A nanobody against a Streptomyces SH3b domain-containing protein

The surface this nanobody covers is mostly loop, with a little strand, and includes the C-terminal stretch of the target, an SH3b domain-containing protein from Streptomyces.

Target sequence: MEKSRRALVVAAALATAVLTTGPAHAAAPGTITGDGVRIRSCPATSTDCRVLATANRGDAVSIHCLEGHAPGLWFKVKHTRSGKTGYVSGSYLRTTSSSIPFC

Starting nanobody: QVQLQESGGGLVQAGGSLRLSCAASGYIFGIFFMGWYRQAPGKEREFVAAILRGGSTKYADSVKGRFTISRDNAKNTVYLQMNSLKPEDTAVYYCAALARTPGFKNYWGQGTQVTVSS

The two are predicted to dock like this:
Amino acid sequence: MEKSRRALVVAAALATAVLTTGPAHAAAPGTITGDGVRIRSCPATSTDCRVLATANRGDAVSIHCLEGHAPGLWFKVKHTRSGKTGYVSGSYLRTTSSSIPFC
Amino acid sequence: QVQLQESGGGLVQAGGSLRLSCAASGYIFGIFFMGWYRQAPGKEREFVAAILRGGSTKYADSVKGRFTISRDNAKNTVYLQMNSLKPEDTAVYYCAALARTPGFKNYWGQGTQVTVSS
């Protein structure tokens, strides 16, 4: 354990990544239901939540979790075509899954 | 279409308790999310608590440890048990449901007044 305090920092970073990736639920399949739908960095339409990708009707997504915000509902998804992970409004999302956890 | 009917609101002294009920009818098999939101005078509507079809729950930080959401599937009713009430909890409480259609659709009740007197 006399590995330098610098090595401990690297190990802590790896442990942090492991601790944040626990597999609570399998991602659910979903489909985008509108054109020009924005996948955002956070669950709001403000400019602080920058656009990471634009999706179109029929685009496949993997749905990880949902955020309950008033008045809307946002889903954290991986957009298959762009490879981006971000938030999309539930108004533009279709899925048959009944098992989507909270984020 | 989903219809939501709230009940159980009223006037209570600080430190007291109330239990809100929200009964769902209509297209209930599509519901996967039911929850409670509240709106105080001059403020925006805010999330309070929700329960998913699978039983997972979520609470706003301001109510954790004091409020409990539960569901009776046989009655298609969710409950919000509100303990240790504070004047800051005074608001109109709205039941909400999210139902799966092509996409998702929100349904809201008419609201029930909760008033906590000091």

Every structure and binding outcome here is a prediction, with no measured affinity behind it. Residues are numbered sequentially along each chain, not by an antibody scheme. Each trial makes substitutions in the nanobody and compares the variant with the parent, the best design up to that point.

Q: Is predicted binding better after T57A, or not?

A: Not better; about the same. The binder's Thr57, in CDR2, only grazes the target's Phe102, so there seems little to lose. The alanine variant cannot be placed reliably, however, leaving its contacts unknown. The parent stays.

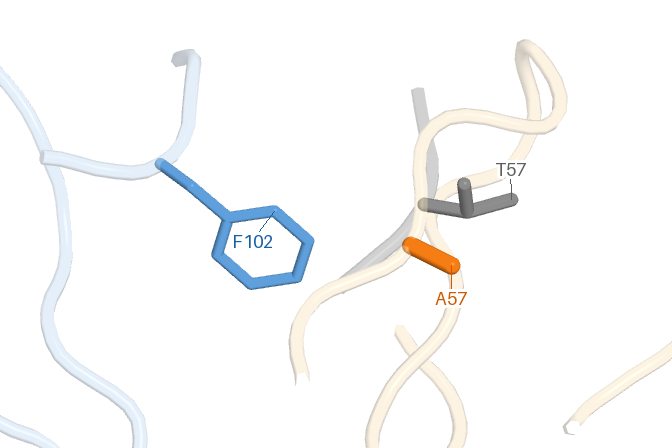
T57A near the target's Phe102, with the old side chain gray, the new one orange and the target blue. In every panel, a dashed line is a polar contact in that particular model; the text goes by what most predictions agree on, which may be fewer bonds.

Q: Is predicted binding lower or higher after R100Q/P102H?

A: Higher. In CDR3, Arg100 hydrogen-bonds to the target backbone at Thr95 and Ser97. Gln100 keeps the Thr95 bond and lies against Arg94 and Thr95, where a neutral amide may be more comfortable than another positive charge. Binder residue 102 remains peripheral, though histidine brushes the target's Thr33 and Leu93 as well as the Arg94 that proline reaches. Elsewhere, the binder's Arg53 gains a bond to the Ser98 backbone and its Phe32 leaves Leu66. The credit cannot be divided, and both substitutions carry forward.

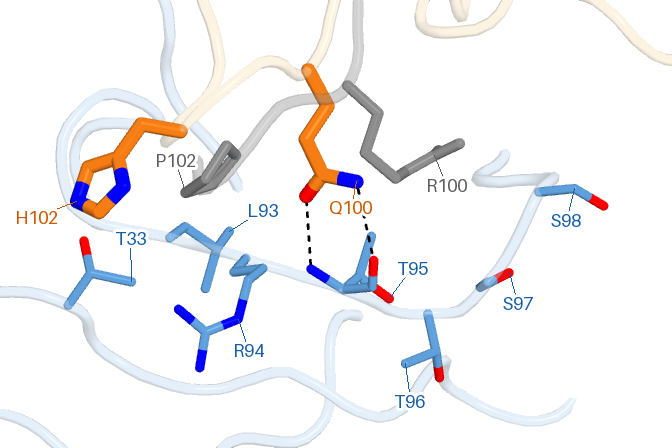
R100Q/P102H with the target's Thr33 and the stretch from Leu93 to Ser98.

Q: Would leaving K58F off the panel mean missing a better predicted binder?

A: No; predicted binding declines sharply. The binder's Lys58, in CDR2, rests against the target's His69 and Phe102 and hydrogen-bonds to the backbone of the terminal Cys103. The variant has no dependable pose, but phenylalanine cannot donate that bond, and its rigid ring may not fit where the flexible lysine does. The parent stays.

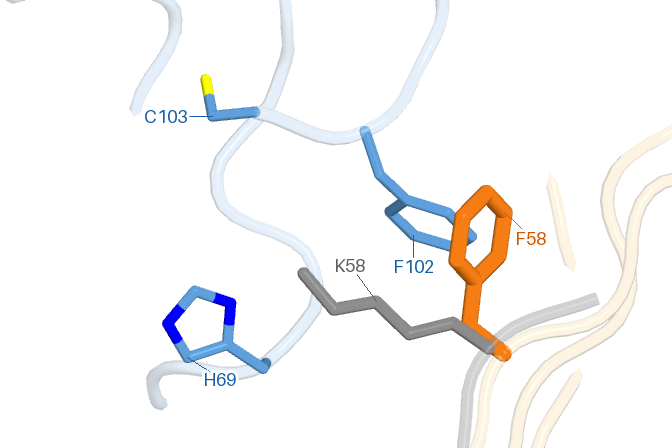
K58F laid onto the parent's pose, beside the target's His69, Phe102 and Cys103.

Q: Would the F104N/N106P variant be expected to bind more weakly than the parent, or more strongly?

A: More weakly, most likely. Phe104 in CDR3 sits against the target's Phe75, Gly90 and Thr95, with a backbone-to-backbone hydrogen bond to Gly90. The smaller, polar asparagine only skims this patch. The binder's Pro106 keeps Asn106's contact with Leu73 but cannot reproduce its bond to the Gly72 backbone. Either loss could matter, and neither substitution is kept.

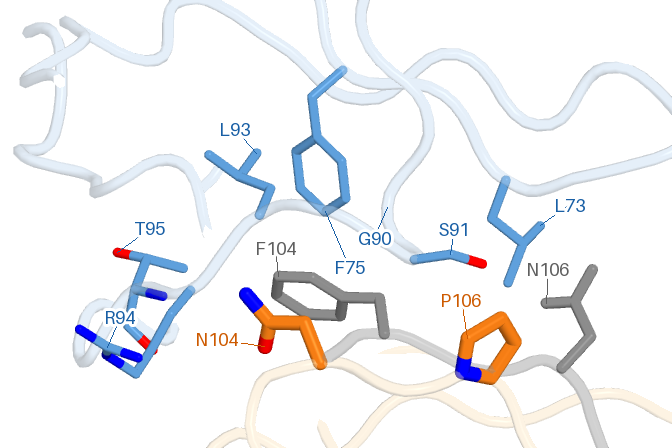
F104N/N106P with the target's Leu73, Phe75, Gly90 and Thr95.

Q: Does L52R/F104L give better predicted affinity than the parent has?

A: No, far poorer, and no trustworthy pose emerges. The binder's Leu52, in CDR2, normally meets the target's Pro101 and Phe102, nonpolar company that probably suits arginine badly. Leucine at binder position 104 stays hydrophobic but removes the ring that lies against the target's Phe75. Both are discarded.

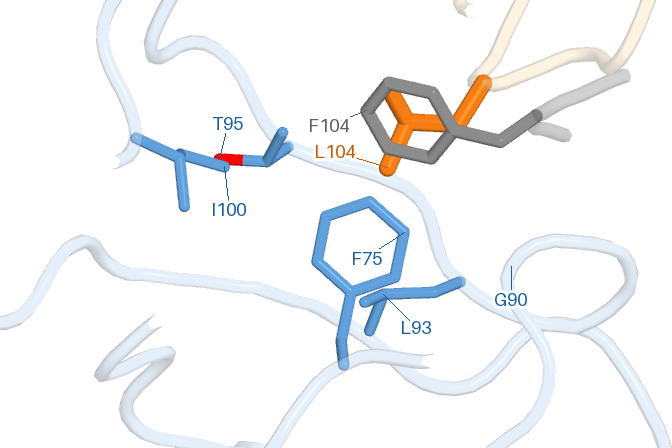
F104L with the target's Phe75, Gly90, Leu93, Thr95 and Ile100.

Q: In what direction, if any, would F32Y/F33K move predicted binding?

A: Steeply downward. In the parent's CDR1, Phe32 lies along the target's Thr95, Ser97, Ser98 and Ile100, while Phe33 covers Leu66 and Gly68. The variant's position is too uncertain to read contacts from. A lysine charge against the target's Leu66 could be costly, but the pair does not isolate it. The parent stays.

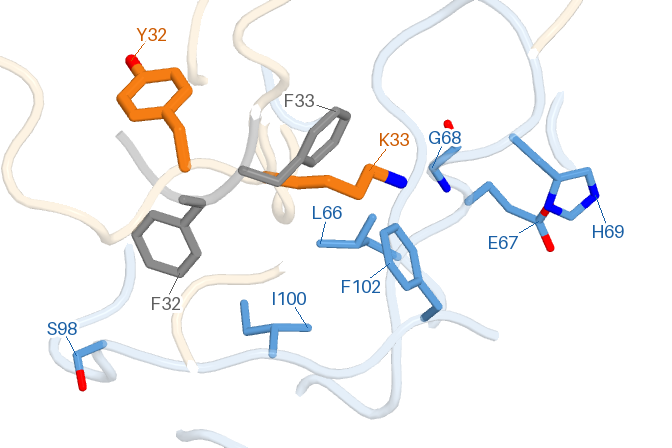
F32Y/F33K laid onto the parent's pose, near the target's Leu66, Gly68, Ser98 and Ile100.

Q: Is modelled binding better after L52M/G103D, or not?

A: Not better; it is worse. The binder's Met52 keeps the target's Phe102 and trades Pro101 for Leu66 and Ile100. In CDR3, where Gly103 makes only light contact, aspartate meets the target's Thr33 and forms a salt bridge with Arg94. Meanwhile, the binder's Phe104 loses both its contact and its backbone bond with Gly90. The salt bridge may come at the price of a displaced loop, and the pair is dropped.

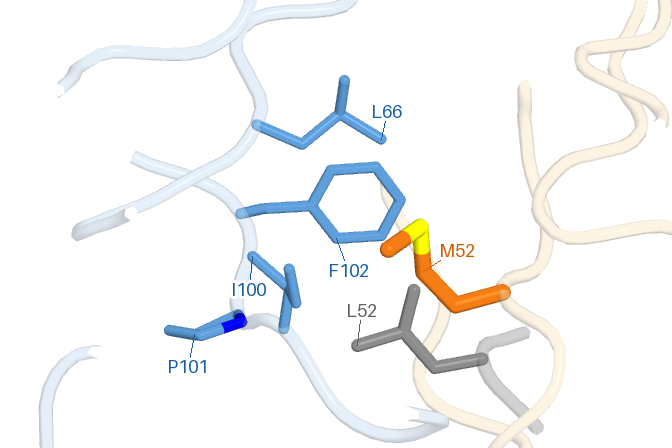
L52M with the target's Leu66, Ile100, Pro101 and Phe102.

Q: Is predicted binding lower or higher after G103S?

A: Higher. The binder's Gly103 just brushes the target's Gly90, Ser91 and Leu93, whereas serine hydrogen-bonds to the Ser91 backbone. The neighbouring Phe104 also gains a backbone bond with Leu93. A small polar side chain seems to fasten CDR3 here without crowding it. This variant becomes the parent.

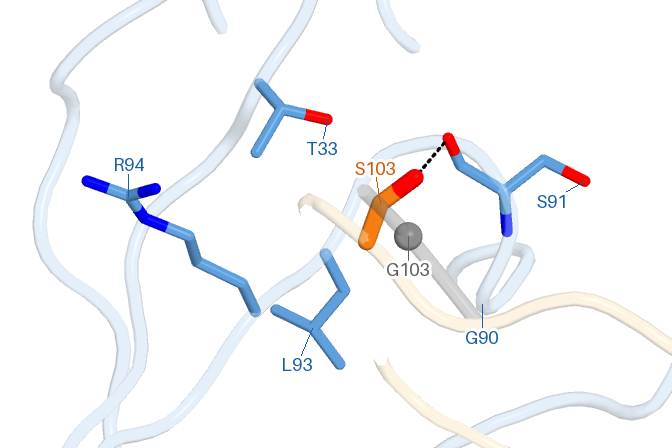
G103S with the target's Thr33, Gly90, Ser91, Leu93 and Arg94.

Q: Would skipping F33M/S103R mean passing over a better predicted binder?

A: No; predicted binding falls a long way. The binder's Met33 keeps the target's Leu73 but exchanges Leu66 for Gly68 and Phe102. Arg103 gives up serine's bond to Ser91 and finds no lasting partner, perhaps being too long, or repelled by the target's Arg94. The whole nanobody shifts, and its Phe32 loses Thr95, Ser98 and Ser99. The parent stays.

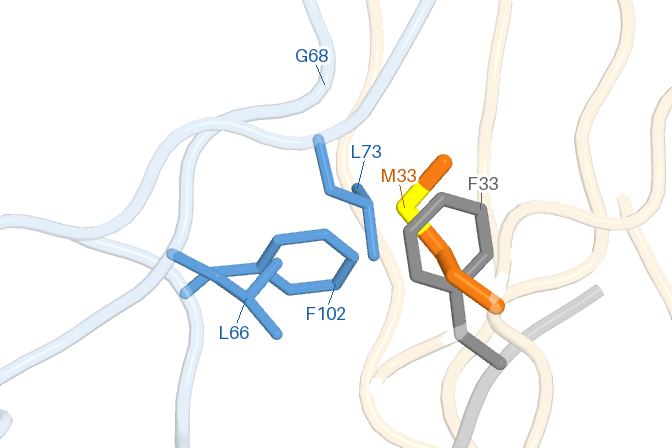
F33M with the target's Leu66, Gly68, Leu73 and Phe102.

Q: Would the F32Y/F33H variant be expected to bind more weakly than the parent, or more strongly?

A: Much more weakly, most likely, and it cannot be positioned with any certainty. The parent's Phe32 lies along the target's C-terminal loop, and its Phe33 against Leu66 and Leu73. Histidine keeps a ring at position 33 but is more polar, so it may suit those leucines poorly. The effect of Tyr32 is again inseparable from its partner's, and neither is kept.

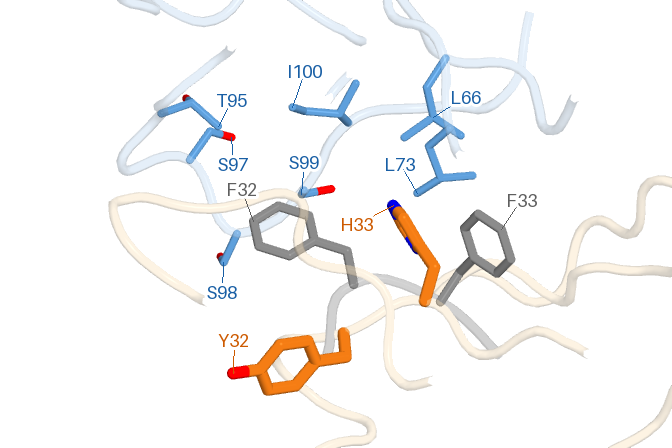
F32Y/F33H with the target's Leu66, Leu73, Thr95 and Ser97 to Ile100.

Q: Does L98F/Q100R improve on the parent's predicted affinity?

A: No, it is poorer. In CDR3, Leu98 contacts the target's Leu73 and Phe75, while Phe98 meets Gly72 and Leu73. The restored Arg100 bonds to the backbone of Thr95, Thr96 and Ser97, but lacks glutamine's contact with Arg94. The binder's Phe32 also loses Thr95 and Ser99, and its Arg53 loses the Ser98 bond. Those losses may outweigh the added hydrogen bonds. The parent stays.

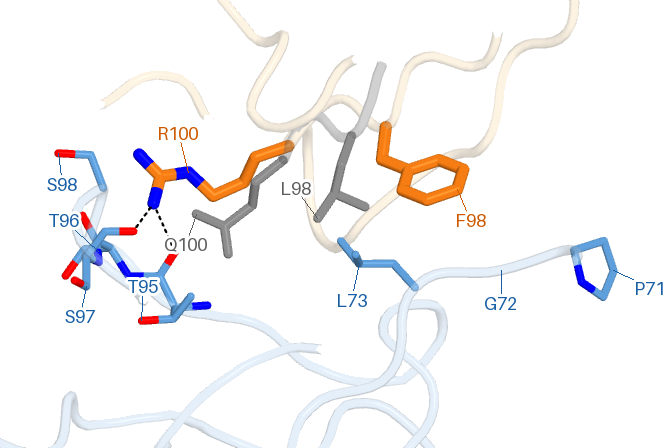
L98F/Q100R with the target's Pro71 to Leu73 and Thr95 to Ser98.

Q: Which way, if at all, would L98E/F104Y move predicted binding?

A: Far downward. The binder's Glu98 leaves the target's Phe75 and puts a charge beside Gly72 and the nonpolar Leu73. Tyr104 still meets Phe75 and Gly90 but loses Leu93, Thr95 and the backbone bonds, and the binder's Phe32 loses much of its hold on the C-terminal loop. The charge, the added hydroxyl or both could be responsible. Neither is kept.

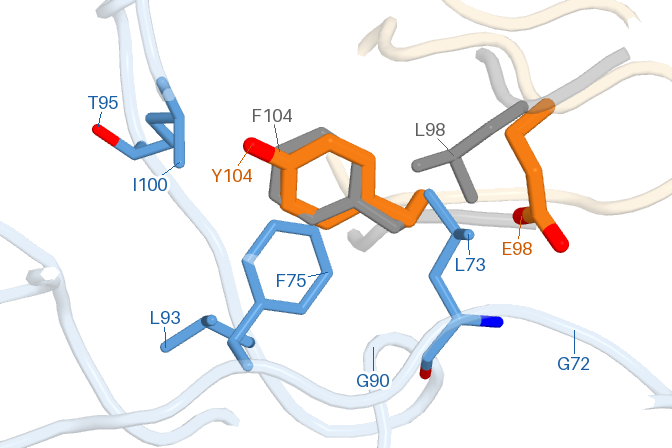
L98E/F104Y with the target's Gly72, Leu73, Phe75, Gly90, Leu93 and Thr95.

Q: Is computed binding better after Q100L/F104Y, or not?

A: Not better; it is far worse. The binder's Leu100 reaches the target's Phe75 and Thr95, but its side chain cannot make glutamine's hydrogen bond. Tyr104 now lies against Leu73, Gly90 and Ser91, away from Phe75 and again without the backbone bonds. Their loss in both Tyr104 variants suggests that the hydroxyl unseats the ring, though neither trial tests it alone. The parent stays.

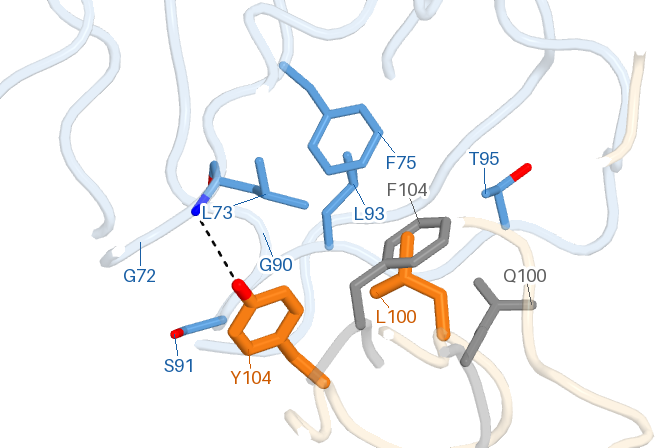
Q100L/F104Y with the target's Leu73, Phe75, Gly90, Ser91 and Thr95.

Q: Is predicted binding lower or higher after F32H/S103Q?

A: Much lower. The binder's His32 gains a bond to the target's Ile100 backbone but gives up phenylalanine's contacts with Thr95 and Ser99. Gln103 loses serine's bond to Ser91 and makes only glancing contact, and the binder's Phe104 loses its bond with Leu93. Glutamine may simply be too long for this spot. Both are discarded.

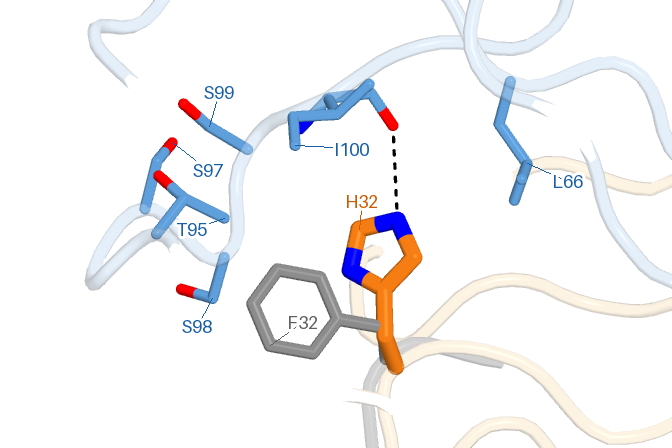
F32H with the target's Leu66, Thr95 and Ser97 to Ile100.

Q: Would leaving F32Y/L98F off the panel mean missing a better predicted binder?

A: Yes, keep it; it is predicted to bind better. Where the binder's Phe32 offers only nonpolar contact, Tyr32 meets the target's Leu66 and Ser98 and hydrogen-bonds to the backbone from Ser97 through Ile100. Phe98 leaves the target's Phe75 and spreads over Pro71, Gly72 and Leu73. Each substitution has appeared in a losing pair, so those earlier partners may have been the trouble, or these two may need each other. Both enter the parent.

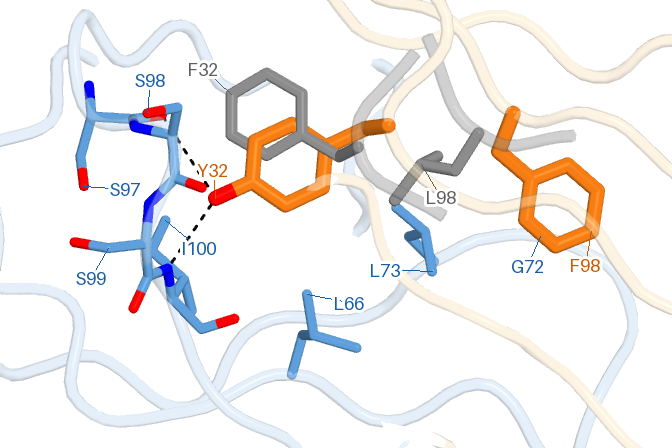
F32Y/L98F with the target's Leu66, Gly72, Leu73 and Ser97 to Ile100.

Q: Would the G54S/T101G variant be expected to bind more weakly than the parent, or more strongly?

A: More strongly, most likely. Binder position 54, in CDR2, has no persistent target contact before or after. In CDR3, Thr101 has none either, and Gly101 merely skims the target's Arg94. The binder's framework Tyr37 moves from Pro71 to Gly68. These contacts do not explain the gain, though a change in loop flexibility might. Both carry forward.

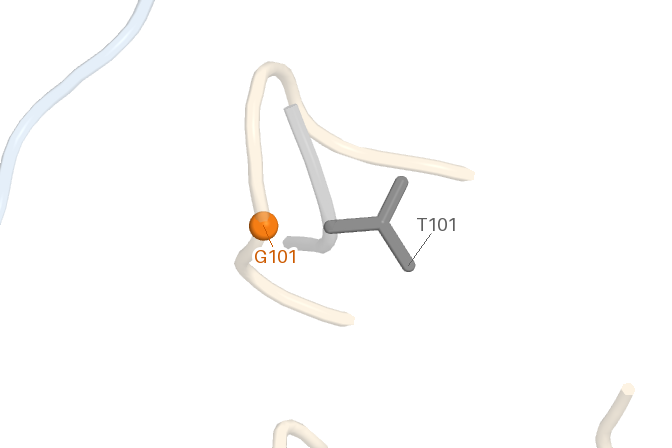
T101G, with no target residue close enough to be drawn.

Q: Does F104V give better predicted affinity than the parent has?

A: No, far poorer. The binder's Phe104 rests on the target's Leu73, Phe75, Gly90 and Thr95 and bonds to the Gly90 backbone. Valine only grazes Gly90, Ser91 and Leu93, and the binder's Gln100 loses its bonds to Thr95 and Ser97. This lone substitution suggests that hydrophobicity is not enough: the ring's size and shape seem to seat the rest of CDR3. The parent stays.

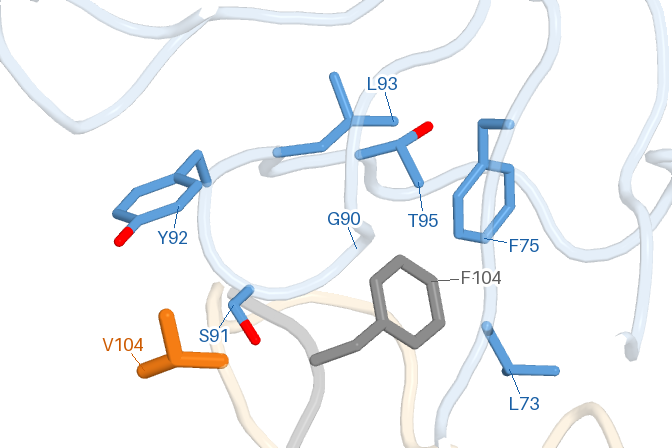
F104V with the target's Leu73, Phe75, Gly90 to Leu93 and Thr95.

The best design overall carries F32Y/G54S/L98F/Q100-for-Arg and the other accepted changes, in full F32Y/G54S/L98F/R100Q/T101G/P102H/G103S. It is predicted to bind far better than the starting nanobody, and its interface is modelled with confidence.

Final nanobody: QVQLQESGGGLVQAGGSLRLSCAASGYIFGIYFMGWYRQAPGKEREFVAAILRSGSTKYADSVKGRFTISRDNAKNTVYLQMNSLKPEDTAVYYCAAFAQGHSFKNYWGQGTQVTVSS

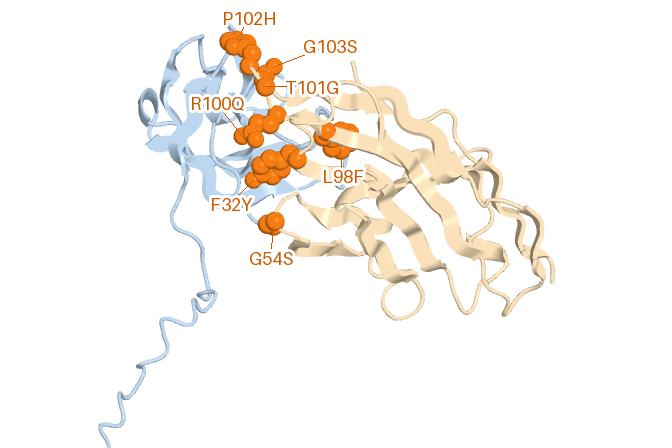
The final complex, with the target pale blue, the binder pale orange and the side chains that differ from the start as orange spheres.

What, then, does this target want? The predictions favor nonpolar cover for its hydrophobic residues. The binder's Phe104 lies on the patch around Phe75 and Gly90, and every variant replacing it fares worse. Phe33 and Phe98 cover the target's Leu73, while Leu52 meets Leu66, Pro101 and Phe102. Lys58 adds a flexible chain against the target's Phe102 and a hydrogen bond to the Cys103 backbone.

The predictions also favor neutral hydrogen-bonding groups along the target's loop backbone: the binder's Ser103 at Ser91, Gln100 at Thr95 and Ser97, and Tyr32 at Ser99 and Ile100. Of these, only the serine is tested alone.

The clearest things to avoid are shrinking the binder's Phe104 and putting phenylalanine in place of its Lys58. With less certainty, because the evidence comes from pairs, the predictions disfavor charges at binder positions 33, 52 and 98, a hydroxyl on the ring at 104, and anything larger than serine at 103. A new salt bridge or hydrogen bond seems to help only when the surrounding contacts hold.